Designing a minibinder against a cupin barrel

The surface covered by the binder is a stretch of β-sheet, rich in nonpolar side chains and bordered by loops and charged residues. It belongs to the Cupin 2 conserved barrel domain-containing protein of Phytohabitans flavus. The binder has 67 residues and faces it with its first and third helices and a loop.

Target: MVKSEEQTRPVRLDGWRDASLTRIAELPVGVSVVLYEVQPGGCMRLSGQEDHEALMVLAGSGWVEADDGDRQPVGSGHRVSVRPDDSVTIGTERGLALLSIFGGWMLPE

Starting binder: SSEEVRKALLAALTRVVPRVFRRQGLSPRPEISDEEVKKIRSPDDILDIIQRELQRAREYKAAEERR

This is the structural model for those sequences.
């Protein structure tokens, strides 16, 4: 029996290269805490999300690029907001770690 | 169930901060109150808390290295 919260998995989707996902926590109302790790030279793509995905760069540096926009640099502490109708690619030359909070916009009182 | 959600959020944040900070060479010292958790309404509110704790940890480490 394996009990590991550190099961990091490579992401095998279009627009993803040398990037992995680790599920840190899942809450009863569908709010997830996810860690993305992008290796040097890798990238990840977020599109078609059902809810707003709120991301923050934890470590490293890289860039974010919307399909219709210019590439912008990002580094530790930068926030990236991805709306359901947005598509972005996030990549790096030296490595990048991002924390994602995904789920509803408002928790019930 | 609102209380159950808040408790689960506090537990998740308690797990996230040490795991994330350790990977960055930071010593986590989270100060997350039940009152703060009661005010969480969106994923951005969660990131606000984590970003504050991250900044505190970075400032602490920088101060140690200067002295």
């Amino acid at each position: 029996m394996v009990k590991s919260e550190e099961q990091t998995r490579p992401v095998r989707l279009d627009g993803w290269r040398d990037a992995s996902l680790t599920r840190i926590a899942e809450l009863p109302v569908g709010v997830s805490v996810v860690l993305y790790e992008v290796q040097p030279g890798g990238c990840m793509r977020l599109s078609g999300q059902e809810d707003h995905e709120a991301l923050m760069v934890l470590a490293g540096s890289g860039w974010v690029e919307a399909d219709d926009g210019d590439r912008q640099p990002v580094g530790s502490g930068h926030r990236v907001s991805v709306r359901p109708d947005d598509s972005v690619t996030i990549g790096t030359e030296r490595g990048l770690a991002l924390l994602s909070i995904f789920g509803g916009w408002m928790l019930p009182e | 169930s609102s209380e159950e959600v808040r408790k689960a959020l506090l537990a998740a944040l308690t797990r996230v901060v040490p795991r994330v900070f350790r990977r960055q060479g930071l010593s986590p010292r989270p100060e997350i109150s039940d009152e703060e958790v009661k005010k969480i309404r969106s994923p951005d509110d969660i990131l606000d808390i984590i970003q504050r704790e991250l900044q505190r940890a970075r400032e602490y480490k920088a101060a140690e290295e200067r002295r």

All structures here are models, and every effect on binding is judged by computation, not measured. Each candidate carries substitutions in the binder and is compared with the reference, the best design up to that point.

1. Q: In the binder's first helix, Val16 rests on target Val33, while in its third, Arg58 hydrogen-bonds to target Ser76 and the Leu58 backbone. What does V16I/R58G do? A: Predicted affinity decreases. Ile16 adds a contact with target Ala25, but Gly58 loses the hydrogen bonds. Glycine also tends to weaken helices, which may contribute.

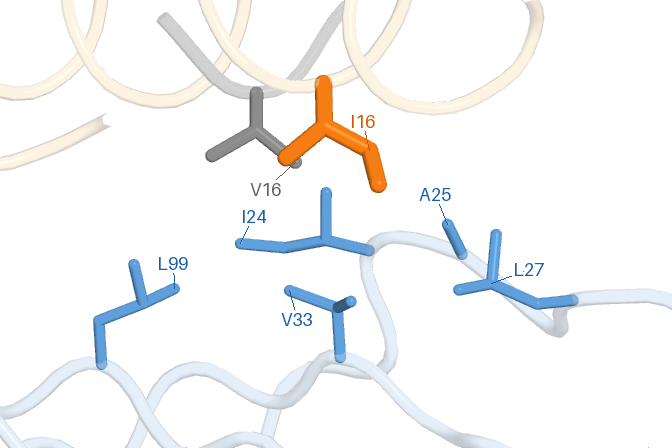
V16I among target Ile24, Ala25, Leu27 and Val33, with the old side chain gray, the new one orange and target residues blue. These views use one predicted model apiece and draw its polar contacts as dashes; some don't hold up in repeat predictions, and the text doesn't count them.

2. Q: Binder Arg23 lies against target Leu35 and forms a salt bridge with Glu37; binder Lys38 has no lasting contact. How does R23W/K38T fare? A: Predicted affinity is about unchanged, so the reference stays. Trp23 meets target Ile24, Leu35 and Leu58, and Thr38 remains free. Added nonpolar contact may offset the lost salt bridge.

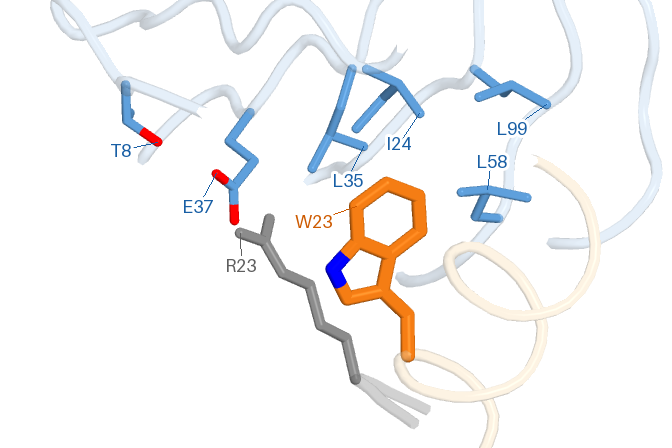
R23W near target Ile24, Leu35, Glu37 and Leu58.

3. Q: Binder Arg41, in the loop, touches target Met106. Binder Leu47, in the third helix, nestles among target Ala54, Leu55, Met56, Arg79 and Ile101. What follows from R41F/L47R? A: The predicted effect is strongly negative, and no reliable binding arrangement emerges. A positive charge in a largely nonpolar pocket beside target Arg79 is a plausible cause, though Phe41 could also be responsible.

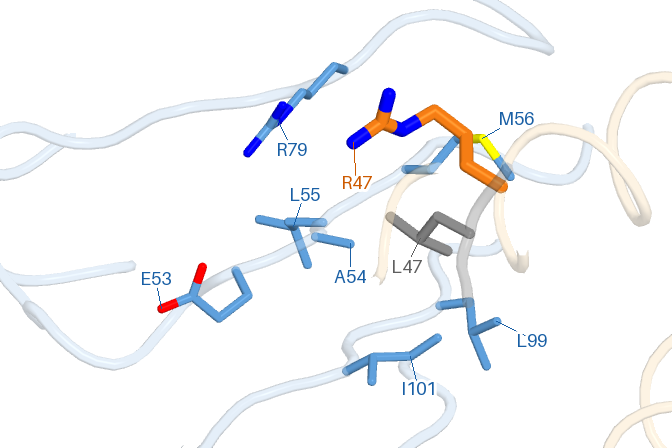
L47R with target Ala54, Met56, Arg79 and Ile101.

4. Q: What if R23W/R58Q replaces both the binder arginine paired with target Glu37 and the one bonded to target Ser76 and Leu58? A: The predicted effect is neutral, and neither is kept. Trp23 lies against target Leu35, Glu37, Leu58 and Ala97, while Gln58 finds no steady partner. The Arg58 bonds therefore seem dispensable, at least alongside tryptophan.

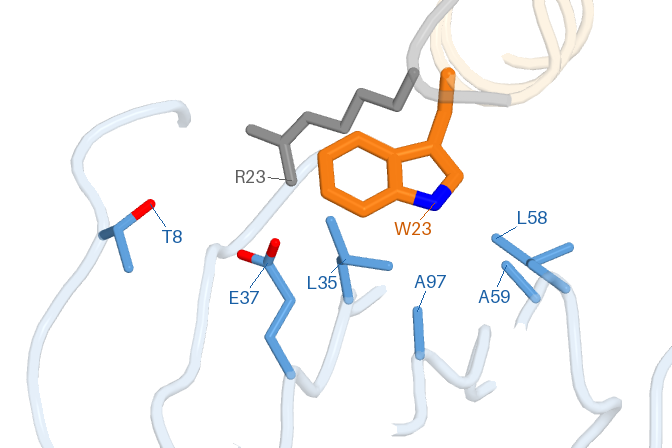
R23W beside target Leu35, Glu37, Leu58 and Ala97.

5. Q: Binder Ser2 only grazes target Pro108 and Glu109, and binder Arg23 still pairs with target Glu37 beside Leu35. What comes of S2R/R23Y? A: Predicted affinity increases, and this candidate becomes the reference. Arg2 settles against target Pro108 and Glu109, and Tyr23 covers target Leu35, Leu58 and Ala97. A longer reach to the target's acidic tail and a ring over nonpolar sheet could each help.

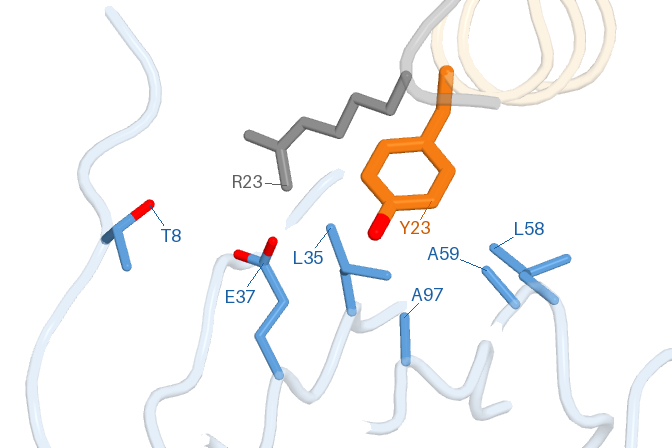
R23Y with target Leu35, Glu37, Leu58 and Ala97.

6. Q: Binder Val5 touches target Pro108, and binder Leu9 touches target Leu27 and Pro28. Binder Arg19 pairs with target Glu6 and leans on Ile24, while binder Ile40 meets target Trp105. How does V5Y/L9V/R19E/I40L compare? A: Its predicted effect is negative. Tyr5 adds target Pro28 and Val29, and Leu40 adds a backbone hydrogen bond to target Trp105. However, the shorter Val9 loses target Leu27, and Glu19 puts an acid where the salt bridge was. Those losses probably outweigh the gains.

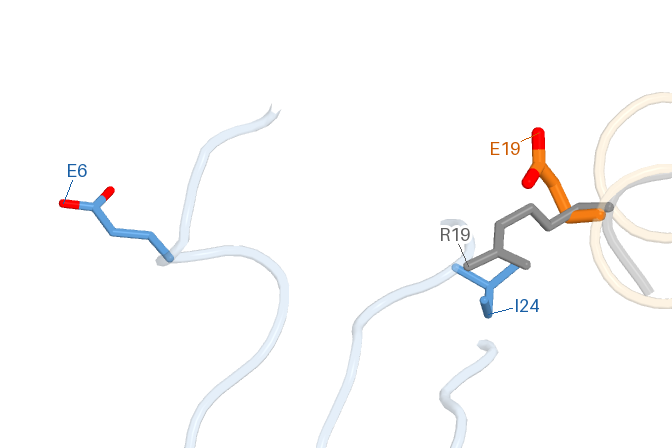
R19E next to target Glu6 and Ile24.

7. Q: Neither Leu10 nor Arg15, both in the binder's first helix, holds a steady target contact. Does L10K/R15F matter? A: Predicted affinity decreases. Lys10 stays clear, and Phe15 merely brushes target residues including Glu6, Ile24 and Ala25. Binder Asp44 loses a hydrogen bond to target His52, but the contacts offer no clear explanation.

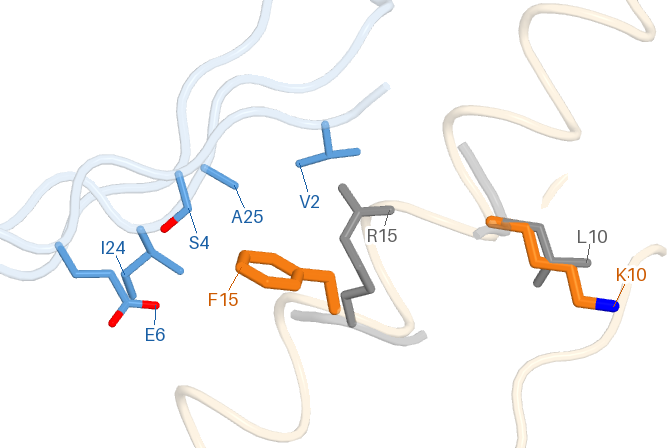
R15F and L10K, with target Val2, Ser4, Glu6, Ile24 and Ala25.

8. Q: Binder Arg2 lies on the target's tail, binder Leu9 and Leu13 share target Leu27, and binder Tyr23 covers target Leu35, Leu58 and Ala97. What happens with R2P/L9P/L13A/Y23F? A: The predicted effect is negative. Phe23 keeps the tyrosine's partners, whereas Pro2, Pro9 and Ala13 all lose touch with the target. The cost likely lies there, especially as a proline at position 9 can disrupt the helix.

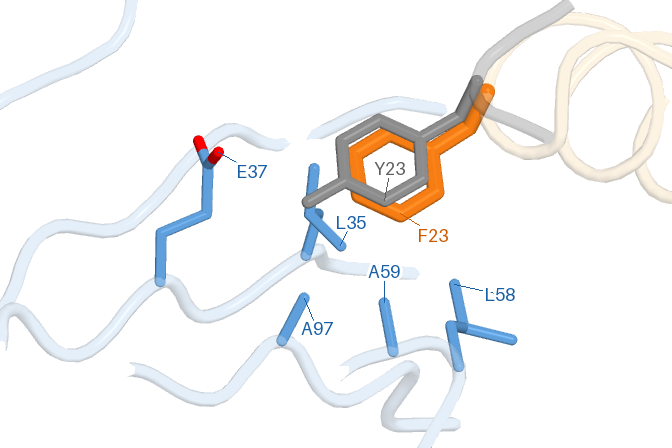
Y23F near target Leu35, Leu58 and Ala97.

9. Q: Binder Val20 sits on target Leu99, and binder Leu47 occupies the pocket around target Met56 and Ile101. What does V20Y/L47W change? A: Predicted affinity decreases sharply. Tyr20 lies against target Leu35, Leu58, Ala59 and Ala97, and Trp47 extends to target Leu99 and Ser100. The binder shifts, and its Arg2 leaves the target's tail. Together the rings are probably too bulky for the original fit.

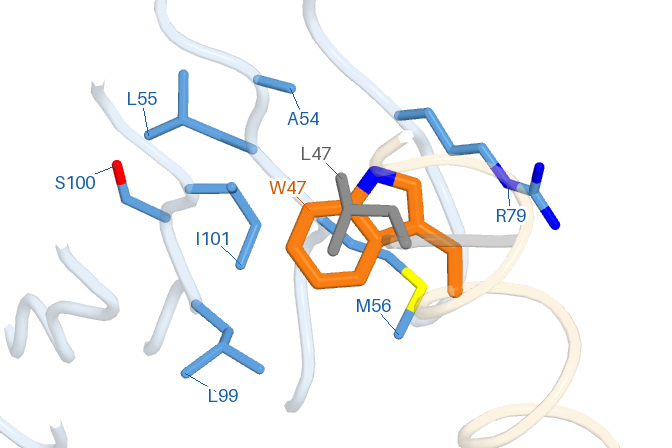
L47W among target Ala54, Met56, Arg79, Leu99 and Ile101.

10. Q: Next to the pocket-filling Leu47, binder Asp48 forms a salt bridge with target Arg79. How does L47R/D48I turn out? A: The predicted effect is strongly negative, with no dependable placement of the binder. The pair brings a positive charge toward target Arg79 and removes a negative one, so repulsion and the cost of burying charge are likely reasons.

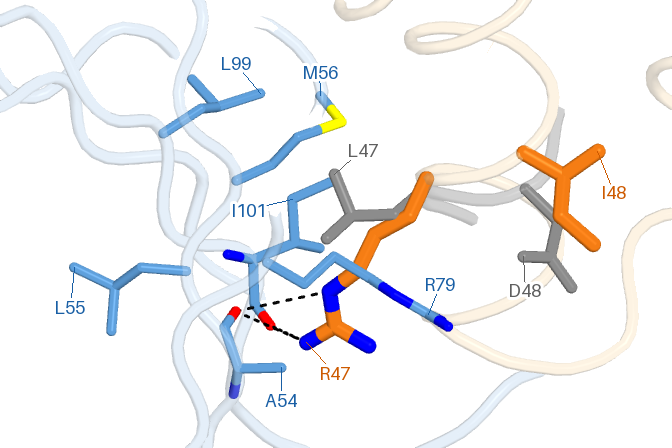
L47R and D48I, with target Met56, Arg79 and Ile101.

11. Q: In the reference's loop, Ile40 leans on target Trp105, and the backbone of Arg41 hydrogen-bonds to that same residue. What is the effect of I40K/R41H? A: A large decrease in predicted affinity. Lys40 only skims target Met106 and Glu109, His41 scarcely reaches target Trp105, and binder Ile46 loses Trp105 too. The loop appears to have loosened its hold on the tryptophan.

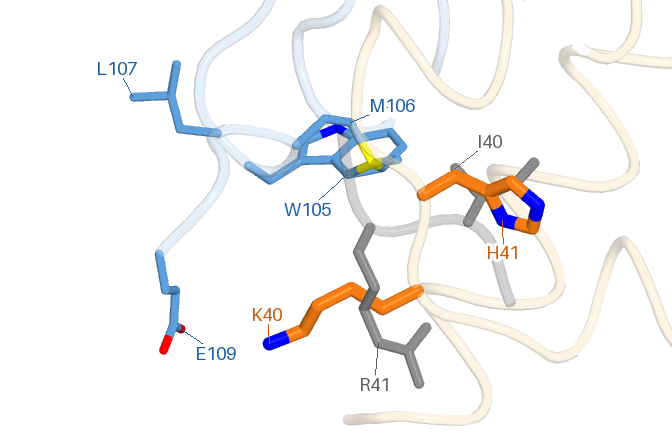
R41H and I40K near target Trp105, Met106 and Glu109.

12. Q: Binder Asp48 pairs with target Arg79, and binder Gln51 rests on target Met56 while hydrogen-bonding to Arg79 and the Gly77 backbone. Where does D48N/Q51F lead? A: Predicted affinity decreases. Asn48 retains a hydrogen bond to target Arg79 without the charge pairing, and Phe51 touches target Met56 and Gly77 but bonds to neither. This edge of the site seems to prefer its polar network.

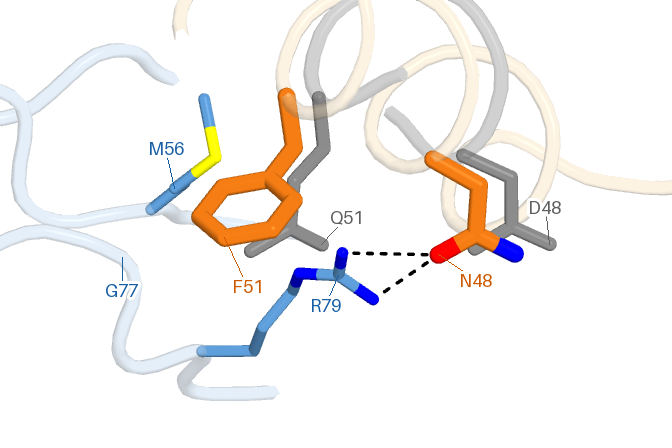
Q51F and D48N with target Met56, Gly77 and Arg79.

13. Q: Binder Arg41 bonds through its backbone to target Trp105, which binder Ser42 just brushes. What about R41L/S42M? A: The predicted effect is strongly negative, and the complex cannot be modelled with confidence. Leucine could in principle make the same backbone bond, so the contacts leave this unexplained; a change in loop shape is one possibility.

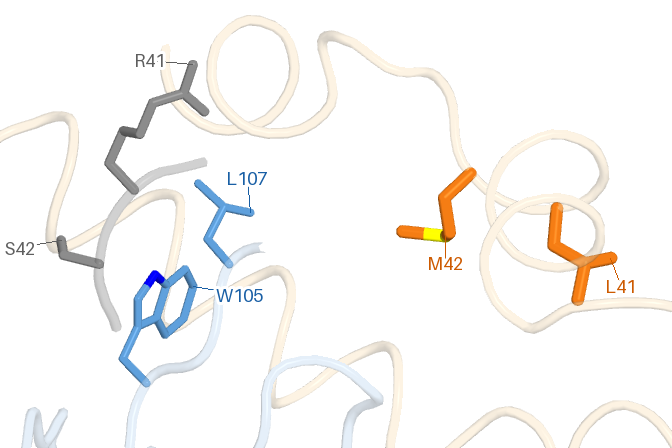
R41L and S42M laid onto the reference's pose, beside target Trp105 and Leu107.

14. Q: R19A/R41F alters the binder arginine that meets target Glu6 and Ile24, along with the one whose backbone bonds to target Trp105. What results? A: Predicted affinity decreases greatly, again without a trustworthy pose. Alanine cannot form the salt bridge, and every candidate so far that replaces Arg41 has a large predicted loss. Either substitution, or both, could be responsible.

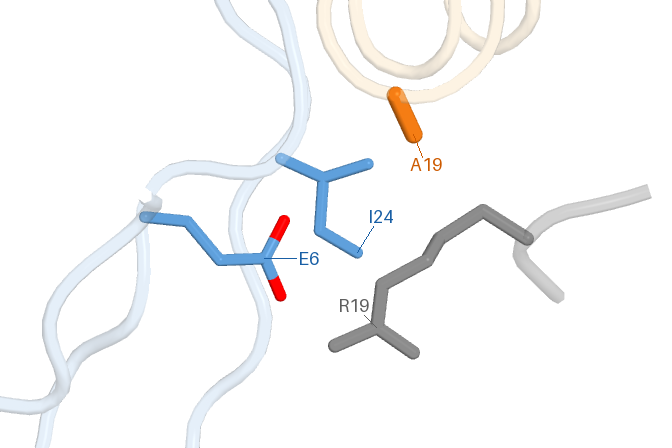
R19A laid onto the reference's pose, near target Glu6 and Ile24.

15. Q: Binder Val5 contacts target Pro108, and binder Ser42 sits at the fringe of target Trp105. How does V5L/S42F do? A: The predicted effect is negative. Leu5 trades target Pro108 for Val29, while Phe42 only grazes target Trp105 and Met106. The extra nonpolar bulk apparently finds little to cover, and binder Asp44 loses its bond to target His52.

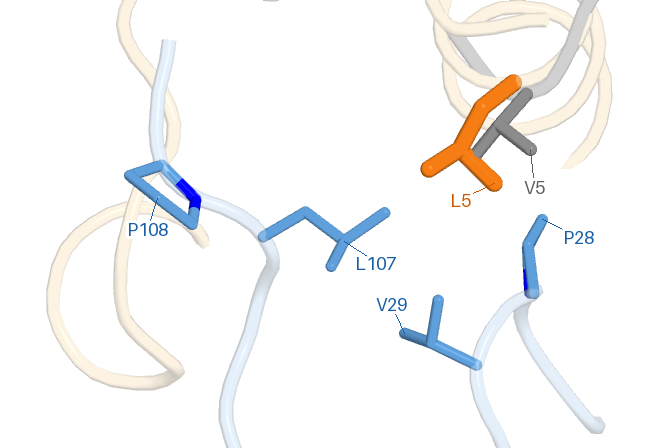
V5L with target Pro28, Val29, Leu107 and Pro108.

16. Q: In the binder's first helix, Arg6 has no steady partner and Val20 touches target Leu99. What does R6L/V20L bring? A: Predicted affinity increases greatly, making this the new reference. Leu6 meets target Leu107, as binder Arg2 and Val5 now do, and Arg2 bonds to the target's Pro108 backbone. Leu20 stays on target Leu99. A closer hold on the tail and a fuller fit on the sheet are both plausible reasons.

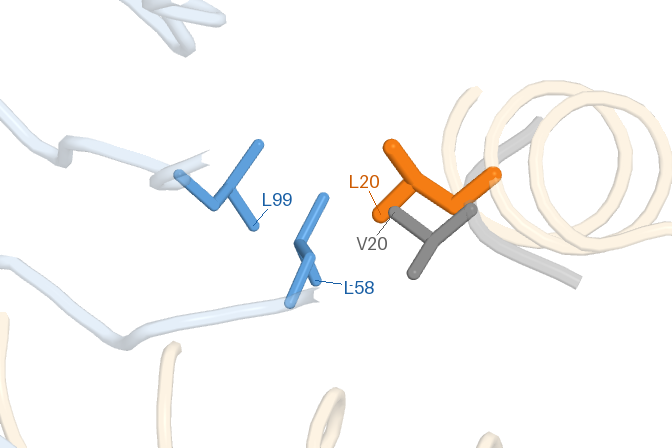
V20L beside target Leu58 and Leu99.

17. Q: Binder Val5 now touches target Leu107 and Pro108, and binder Arg19 pairs with target Glu6. Binder Tyr23 bonds to target Glu37 over the Leu35 patch, and binder Leu47 fills its pocket. What follows from V5L/R19E/Y23R/L47F? A: The predicted effect is strongly negative. Leu5 barely reaches target Val29, and Glu19 loses contact. Arg23 pairs with target Glu37 but leaves Leu58 and Ala97, while Phe47 keeps the pocket and adds target Leu99. Lost first-helix contacts and pocket crowding may both count.

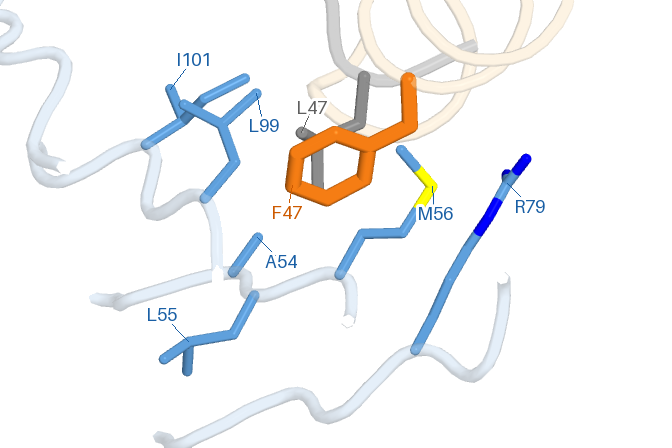
L47F among target Ala54, Met56, Arg79, Leu99 and Ile101.

18. Q: Binder Tyr23 touches target Leu35, Glu37, Leu58 and Ala97, and binder Gln24 bonds to the target's Leu58 backbone. Binder Pro28 and Lys38 make no regular contact. How does Y23H/Q24L/P28A/K38A fare? A: Predicted affinity increases, and all four substitutions enter the reference. His23 bonds to target Glu6 and rests on Thr22 and Leu35, Leu24 covers target Leu58, and the alanines stay free. Binder Leu20 gains target Ile24 and Leu35, although binder Arg2, Val5 and Leu6 leave target Leu107. Better coverage of the sheet may explain the net gain.

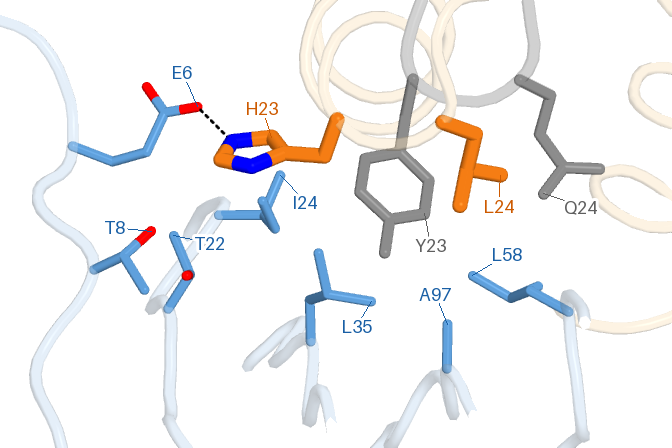
Y23H and Q24L with target Glu6, Thr22, Leu35 and Leu58.

19. Q: Binder Gln51 touches target Met56 and bonds to Arg79, while binder Arg58 bonds to target Ser76 and the Leu58 backbone. What does Q51R/R58A do? A: Predicted affinity decreases. Arg51 keeps target Met56 but sits close to the like charge of Arg79, and Ala58 makes no stable contact. Repulsion is the likelier cause, since candidate 4 gives up the Arg58 bonds without a net predicted loss.

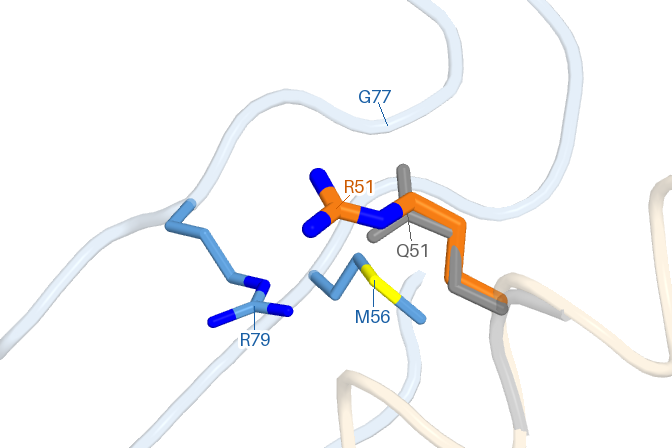
Q51R near target Met56, Gly77 and Arg79.

The best design overall is candidate 18, with a confidently modelled interface and much higher predicted affinity than the start. It differs from the starting binder by S2R/R6L/V20L/R23H/Q24L/P28A/K38A.

Final binder: SREEVLKALLAALTRVVPRLFRHLGLSARPEISDEEVAKIRSPDDILDIIQRELQRAREYKAAEERR

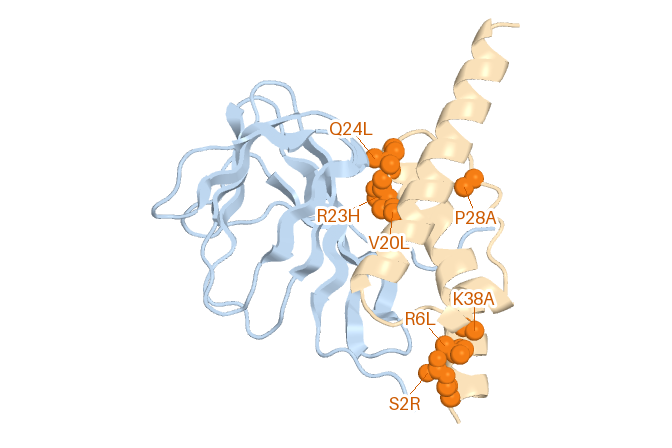
The final complex, with the target pale blue, the binder pale orange and side chains that differ from the start as orange spheres.

What does this target want from a binder? No substitution is tested alone, so the lessons rest on patterns. On the sheet, the predictions favor medium-sized nonpolar side chains: binder Leu47 among target Ala54, Met56, Leu99 and Ile101, binder Leu20 and Leu24 around target Leu58, and binder Leu9 and Leu13 on target Leu27. Position 23 accepts several kinds of side chain, with histidine in the best design.

At the edges, the predictions favor complementary polar groups: binder Asp44, Asp48 and Gln51 around target Arg79, binder Arg19 and His23 toward target Glu6, and binder Arg2 along target Pro108 and Glu109. They also favor keeping the binder's loop at target Trp105, with nonpolar Ile40 and with Arg41, whose replacement always accompanies a large predicted loss.

The changes they disfavor are arginine or an aromatic ring at binder position 47, positive charge near target Arg79, an acid facing target Glu6, and proline or shortened side chains where the first helix meets target Leu27.